# Mutations in a minibinder against an NlpC/P60 domain-containing protein

The target is an NlpC/P60 domain-containing protein from Neptunomonas.

Target sequence: MKYRVIYWVLLISLLAGCSSKGSRPPVAVSAWPAAPFSGFYTQWRGTPYLLGGSSKQGVDCSAFVQHAYRDVLSRSIPRTTLMLSQTGESVAFGAWQVGDLIFFKTGRKQRHVGVYVGDGNFMHASTSVGVTVTPLTNPYWKTRYWMAKRY

Starting binder: MLTEEELDRYDEFENAVGRHAASDDVVTVEDLDAAVDAVVDGLPPEQRVLFVRFWLEDARANARREPDDPWLRRNARHWARRLAELRREARR

The two are predicted to dock like this:
């Protein structure tokens, strides 16, 4: 798919010569979880955030992670972000594997958690947009990074 | 020493940062710094120093975690300069 787009862009740039801005195709890049989370994400994406929520009518960050682990990995994990952050095996920065939990400091008392889903992306229930996939290179999330755990 | 109420107010301001930074327009550390500065400028003067102190603590921890990342070093330097500026303003 991308190599066919690159091929056409190269042909156009030889004819146009200098228009780098106009030669880039409009490619919609959507971040999507790697297997085994891709099907689960199809069902949950866009679910609104609700503090204390645990359903598709509204879910908080740690309840969403619990659902992902139960439904995809057949595993039970603790309900709260705090308990999740205190257990599991520590994972070094950048050594993430699909399924690892990624934690963030979103305040002095507030923490956030998501699931690493490959290609530098994490899947989480965002307070602003609901269940989504976000790159770890996003400036806000990069500066709020706290730690990672493997269960 | 901060009370629970003061910590809750701080977290409300950090929530405002998160809302600003969720914009697709925040793609660089400079975009993020501008979004956070907007929140800081809206704080009561007595709270600006405190907020930037905590923000700088996190920025320095990030730079220690990834010492080869010039983006995180620039972020920490930005907030160190901003803190010094705010302290001078508070003494006026």
């Amino acid at each position: 798919m991308k190599y066919r787009v690159i091929y056409w862009v190269l042909l156009i740039s030889l004819l146009a010569g200098c228009s780098s801005k106009g030669s880039r195709p409009p490619v919609a890049v959507s971040a999507w979880p790697a297997a085994p989370f891709s099907g689960f994400y199809t069902q949950w994406r866009g679910t609104p955030y609700l503090l204390g929520g645990s359903s598709k009518q509204g879910v908080d960050c740690s309840a969403f992670v619990q659902h992902a682990y139960r439904d995809v990995l057949s595993r039970s994990i603790p309900r709260t972000t705090l308990m999740l952050s205190q257990t599991g095996e520590s994972v070094a920065f950048g050594a993430w594997q699909v399924g690892d939990l990624i934690f963030f400091k979103t305040g002095r008392k507030q923490r956030h958690v998501g699931v690493y889903v490959g290609d530098g992306n994490f899947m989480h229930a965002s307070t602003s947009v609901g269940v989504t996939v976000t790159p770890l290179t996003n400036p806000y999330w990069k500066t709020r990074y706290w730690m990672a755990k493997r269960y | 020493m901060l009370t629970e109420e003061e910590l809750d107010r701080y977290d409300e301001f950090e929530n405002a940062v998160g809302r600003h930074a969720a914009s697709d327009d925040v793609v660089t550390v400079e975009d993020l710094d501008a979004a956070v500065d907007a929140v800081v400028d809206g704080l009561p003067p007595e709270q600006r120093v405190l907020f930037v102190r905590f923000w700088l603590e996190d920025a320095r921890a990030n730079a220690r975690r990834e010492p080869d990342d010039p983006w995180l070093r620039r972020n920490a330097r930005h907030w160190a300069r901003r803190l010094a500026e705010l302290r001078r303003e508070a003494r006026r």

All structures and binding effects described here are computed, not measured.

## Aspartate 11 to asparagine, glutamate 14 to lysine, leucine 72 to tryptophan

Computed binding goes down sharply, and the starting design remains the parent. In its first helix, Asp11 hydrogen-bonds to the backbone of target Arg108 and Lys109, and Glu14 forms a salt bridge with target Arg144. Leu72, in helix 4, touches target Lys142. The mutant cannot be placed reliably; losing two acids beside this basic patch is a plausible cause.

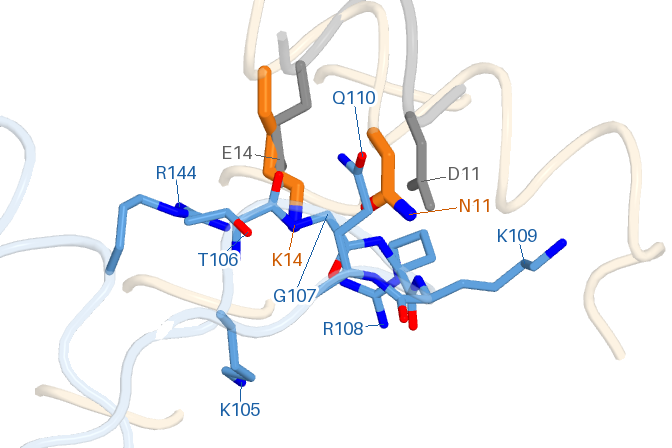
Glutamate 14 to lysine and aspartate 11 to asparagine on the parent's pose, with old side chains gray, new ones orange and target residues, including Arg108, Lys109 and Arg144, blue. In every panel, a dashed line is a polar contact in that particular model; the text goes by what most predictions agree on, which may be fewer bonds.

## Asparagine 15 to glutamine, arginine 65 to threonine

This design is inferior by the score and is dropped. Binder Gln15 loses asparagine's hydrogen bond to target Gln110, while the short Thr65, in helix 3, gives up arginine's packing against target Phe93 and Tyr145. The binder shifts, breaking its Glu4 salt bridge to target Lys109.

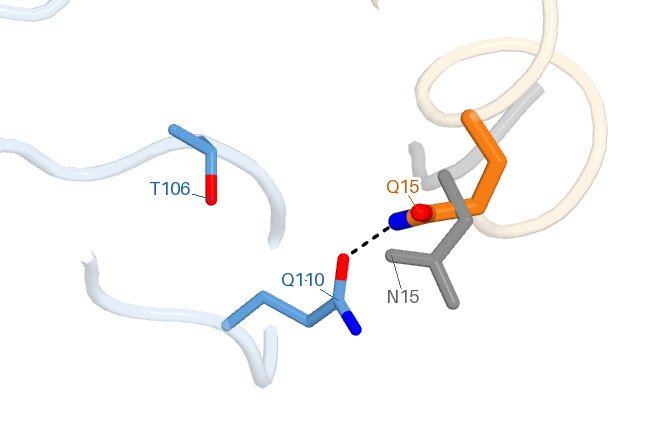
Asparagine 15 to glutamine, with target Thr106 and Gln110.

## Asparagine 15 to serine

Computed binding is essentially unchanged, and the parent stays. Serine also loses the hydrogen bond to target Gln110, so that bond appears dispensable. The preceding decline may therefore reflect losing binder Arg65 or accommodating the longer glutamine.

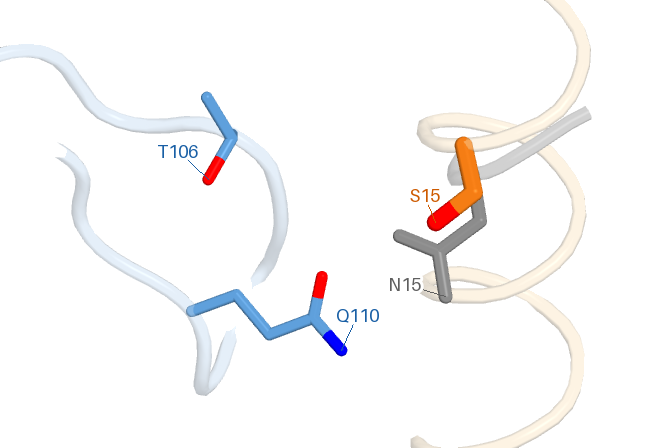
Asparagine 15 to serine, with target Thr106 and Gln110.

## Tryptophan 71 to phenylalanine

Computed binding goes up, making this design the parent. The phenylalanine in helix 4 keeps tryptophan's contacts with target Pro139 and Lys142 and adds Thr143, suggesting that the smaller ring fits this target helix better.

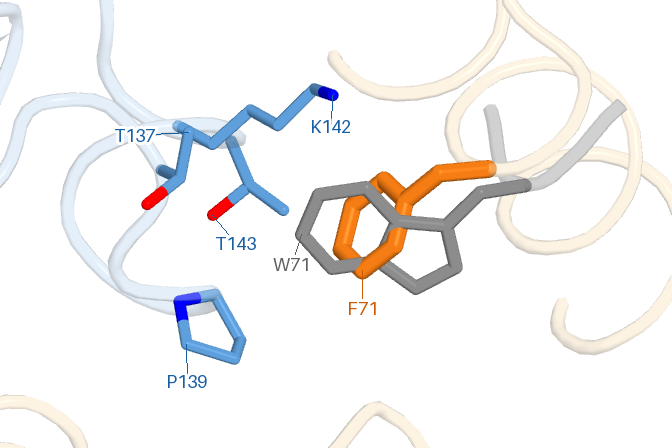
Tryptophan 71 to phenylalanine, with target Pro139, Lys142 and Thr143.

## Leucine 32 to glutamine, phenylalanine 71 to valine

The pair is far inferior by the score and is discarded. In the parent, Leu32 of helix 2 rests against target Pro139 and Tyr140, and Phe71 shares that proline. No dependable pose emerges, perhaps because one nonpolar contact turns polar while the other shrinks.

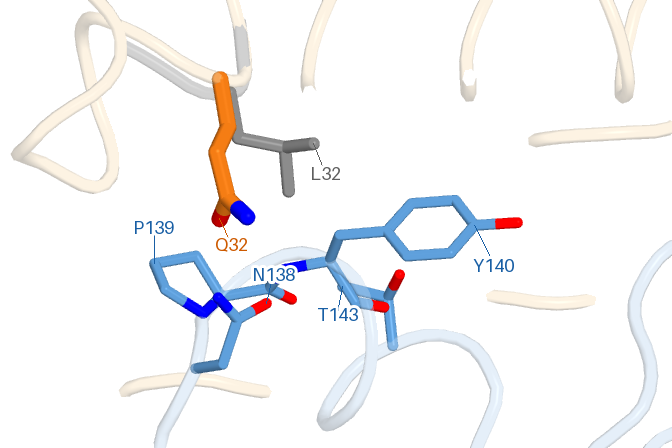
Leucine 32 to glutamine on the parent's pose, with target Pro139 and Tyr140.

## Glutamate 14 to arginine, tryptophan 55 to tyrosine

Computed binding goes down steeply, so neither mutation is kept. Both parent residues engage target Arg144, Glu14 through a salt bridge and Trp55 by packing from helix 3. The mutant's placement is uncertain. Charge repulsion is a likely contributor, though the smaller ring may also matter.

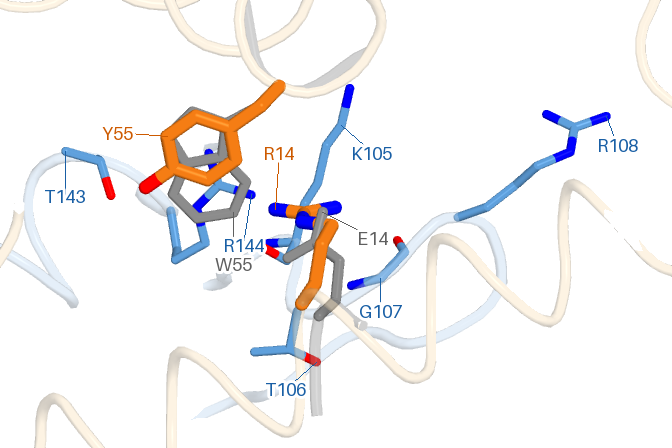
Glutamate 14 to arginine and tryptophan 55 to tyrosine on the parent's pose, with target Arg108 and Arg144.

## Valine 26 to isoleucine, glutamate 66 to serine

By the score, this design is inferior, and the parent stands. Both mutations lie in binder loops. Ile26 still touches target Pro139 and adds a backbone hydrogen bond to Asn138, but Ser66 loses glutamate's contact with target Phe93. The binder also moves, obscuring which change is costly.

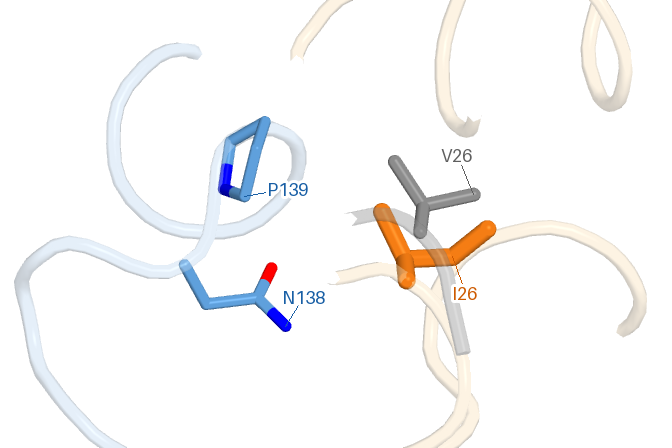
Valine 26 to isoleucine, with target Asn138 and Pro139.

## Valine 27 to alanine, aspartate 58 to phenylalanine

Computed binding goes far down, and the design is set aside. Binder loop position 27 only grazes target Pro139 either way. In helix 3, Phe58 trades aspartate's salt bridge to target Arg144 for packing against Lys105, Gly107 and Arg144, and the binder shifts. A ring seems a poor substitute for negative charge here.

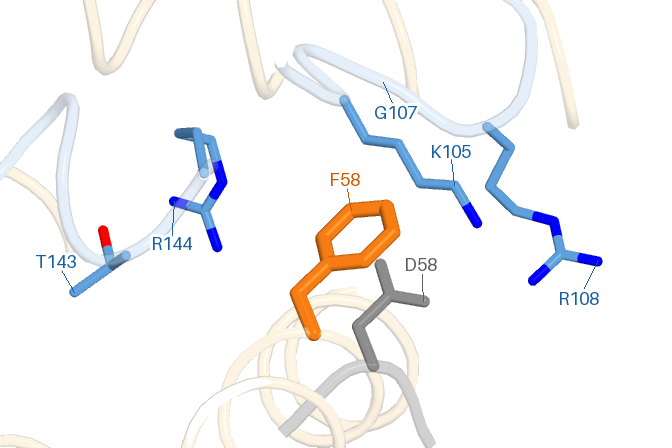
Aspartate 58 to phenylalanine, with target Lys105, Gly107 and Arg144.

## Serine 23 to glutamine, tryptophan 55 to glutamate, glutamate 66 to methionine

This design is greatly inferior by the score and goes no further. The parent's loop residue Ser23 makes no lasting contact, whereas Trp55 lies against target Arg144 and Glu66 against target Phe93. Removing an aromatic face from the arginine may hurt, but without a trustworthy pose the cause is unresolved.

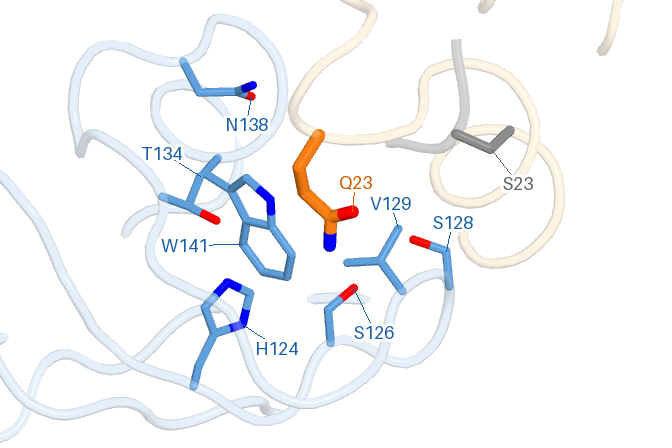
Serine 23 to glutamine on the parent's pose, with target Ser128, Asn138 and Trp141.

## Valine 27 to glutamine, alanine 61 to glutamate, leucine 72 to phenylalanine

Computed binding goes up, and all three mutations carry forward. Their own contacts explain little: Gln27 only brushes the target, Glu61 in helix 3 has no stable partner there, and Phe72 meets target Lys142 as leucine did.

The binder repositions, however. Its Asp11 gains a salt bridge to target Arg108, its Glu14 a hydrogen bond to that residue's backbone, and its Val26 a backbone hydrogen bond to target Asn138. Bonds to target Lys109 are lost.

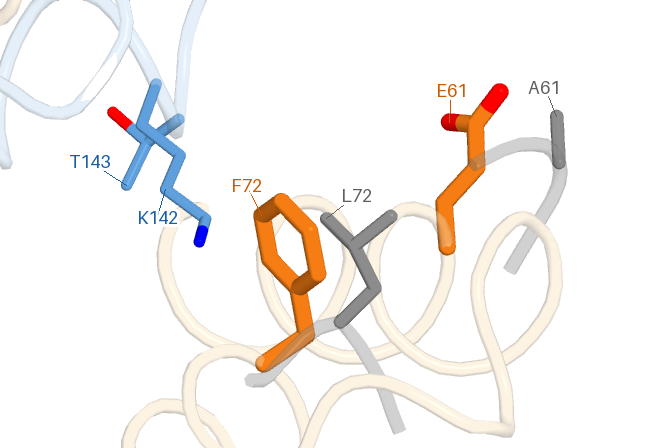
Leucine 72 to phenylalanine and alanine 61 to glutamate, with target Lys142 and Thr143.

## Glutamate 14 to arginine, aspartate 25 to glutamate

The result is far inferior by the score and is not kept. Binder Arg14 hydrogen-bonds to the target backbone at Gly107 instead of Arg108 and brings positive charge close to target Arg144. Binder loop residue 25 switches from target Arg24 to Lys21. Repulsion would fit the earlier designs with a basic residue at 14, although none tests it alone.

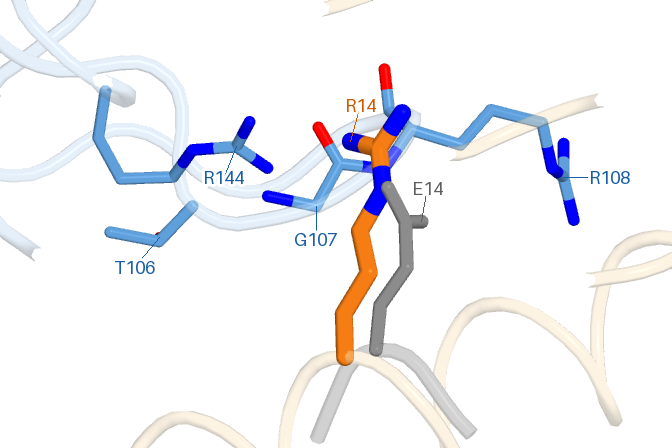
Glutamate 14 to arginine, with target Gly107, Arg108 and Arg144.

## Glycine 18 to histidine, aspartate 69 to glutamate

Superior by the score, this design becomes the parent. In helix 1, Gly18 hardly reaches target Tyr140. Histidine, whose ring is both aromatic and polar, packs against target Thr106, Tyr140 and Trp141 and hydrogen-bonds to Thr127 and Tyr140. The binder's longer loop residue Glu69 keeps the salt bridge to target Lys142 and, along with binder Phe72, now touches target Phe93. Either mutation could supply the gain.

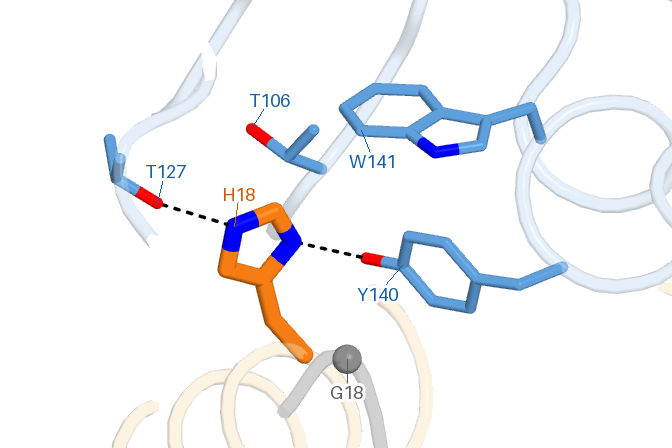
Glycine 18 to histidine, with target Thr106, Thr127, Tyr140 and Trp141.

## Phenylalanine 51 to tyrosine, asparagine 62 to tyrosine, glutamate 69 to aspartate

Computed binding stays about level, and the parent is retained. In binder helix 3, position 51 remains out of steady contact, while Tyr62 extends asparagine's hydrogen bonding from the backbone of target Thr143 to that of Arg144 and Tyr145. Losses may offset this: binder residues 69 and 72 leave target Phe93, and binder Glu14 loses its salt bridge to target Arg144.

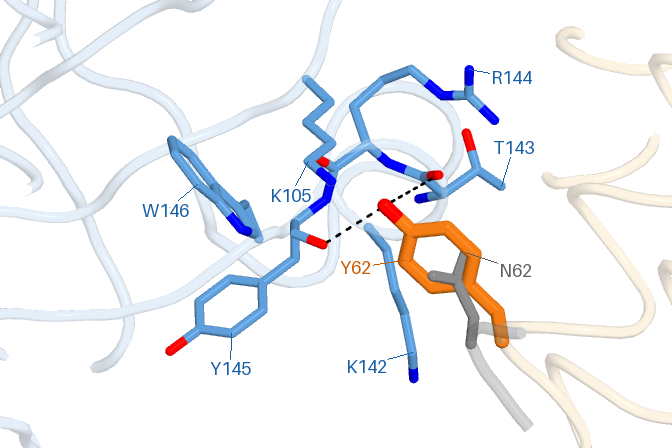
Asparagine 62 to tyrosine, with target Thr143, Arg144 and Tyr145.

## Alanine 21 to isoleucine

This single mutation sends computed binding sharply down, so alanine stays. Both side chains touch target Tyr140 from helix 1, but with isoleucine the binder shifts and its Ala22 loses contact with target Trp141. The site probably lacks room for a bulky, branched residue.

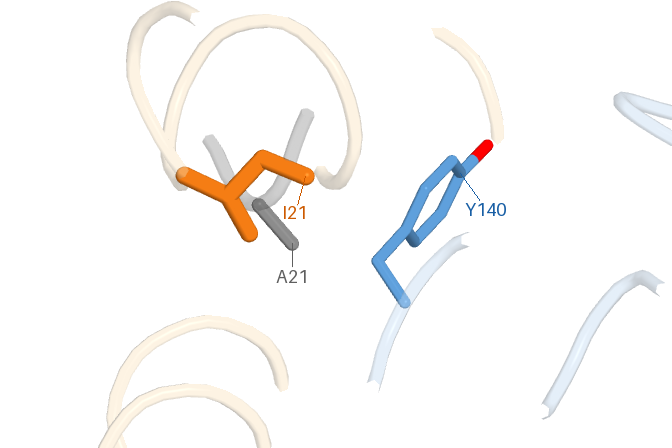
Alanine 21 to isoleucine, with target Tyr140.

## Histidine 18 to valine, glutamate 69 to tryptophan

The design is far inferior by the score, and both mutations are dropped. Its pose cannot be predicted with confidence. Valine cannot reproduce histidine's hydrogen bonds to target Thr127 and Tyr140, and tryptophan cannot form the salt bridge to target Lys142, so either or both may be responsible.

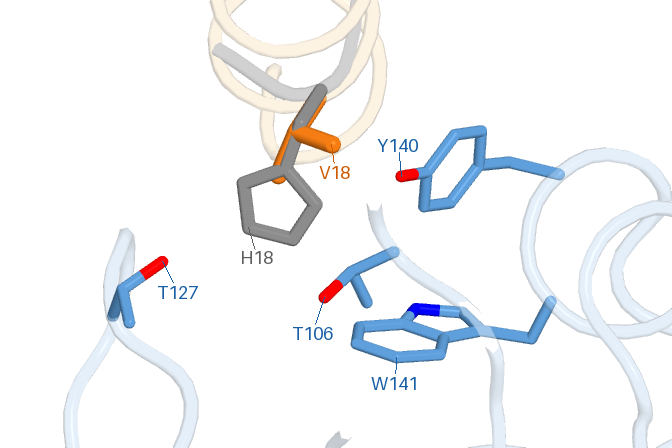
Histidine 18 to valine on the parent's pose, with target Thr127, Tyr140 and Trp141.

## The final design and what the predictions favor

The best design is the one that introduces His18 and Glu69, and it inherits Gln27, Glu61, Phe71 and Phe72. It is far superior to the start by the score, and its interface is confidently predicted.

Final sequence: MLTEEELDRYDEFENAVHRHAASDDVQTVEDLDAAVDAVVDGLPPEQRVLFVRFWLEDARENARREPDEPFFRRNARHWARRLAELRREARR

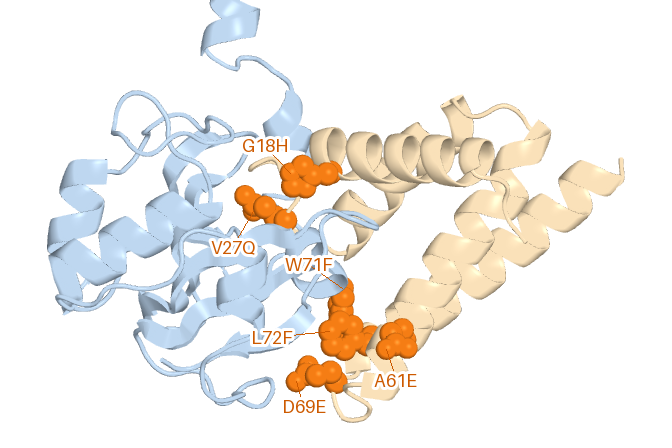
The final complex, with the target pale blue, the binder pale orange and side chains that differ from the start as orange spheres.

The predictions favor acids facing the target's basic residues: binder Asp11 at Arg108, Glu14 and Asp58 at Arg144, and Glu69 at Lys142. Along the target helix from Pro139 to Arg144, they favor close packing by the binder, with a hydrogen-bonding ring at 18, a small residue at 21, nonpolar Leu32 and aromatics at 55, 71 and 72. Long side chains at binder positions 65 and 66 also appear useful, while 15 tolerates serine. Only positions 15, 21 and 71 are tested alone, so the other preferences are inferred from combined mutations.

The predictions disfavor positive charge at binder position 14, bulk at 21, and exchanging the acids at 58 or 69 for aromatic rings. Added contacts tend not to help when they cost a salt bridge to target Arg144.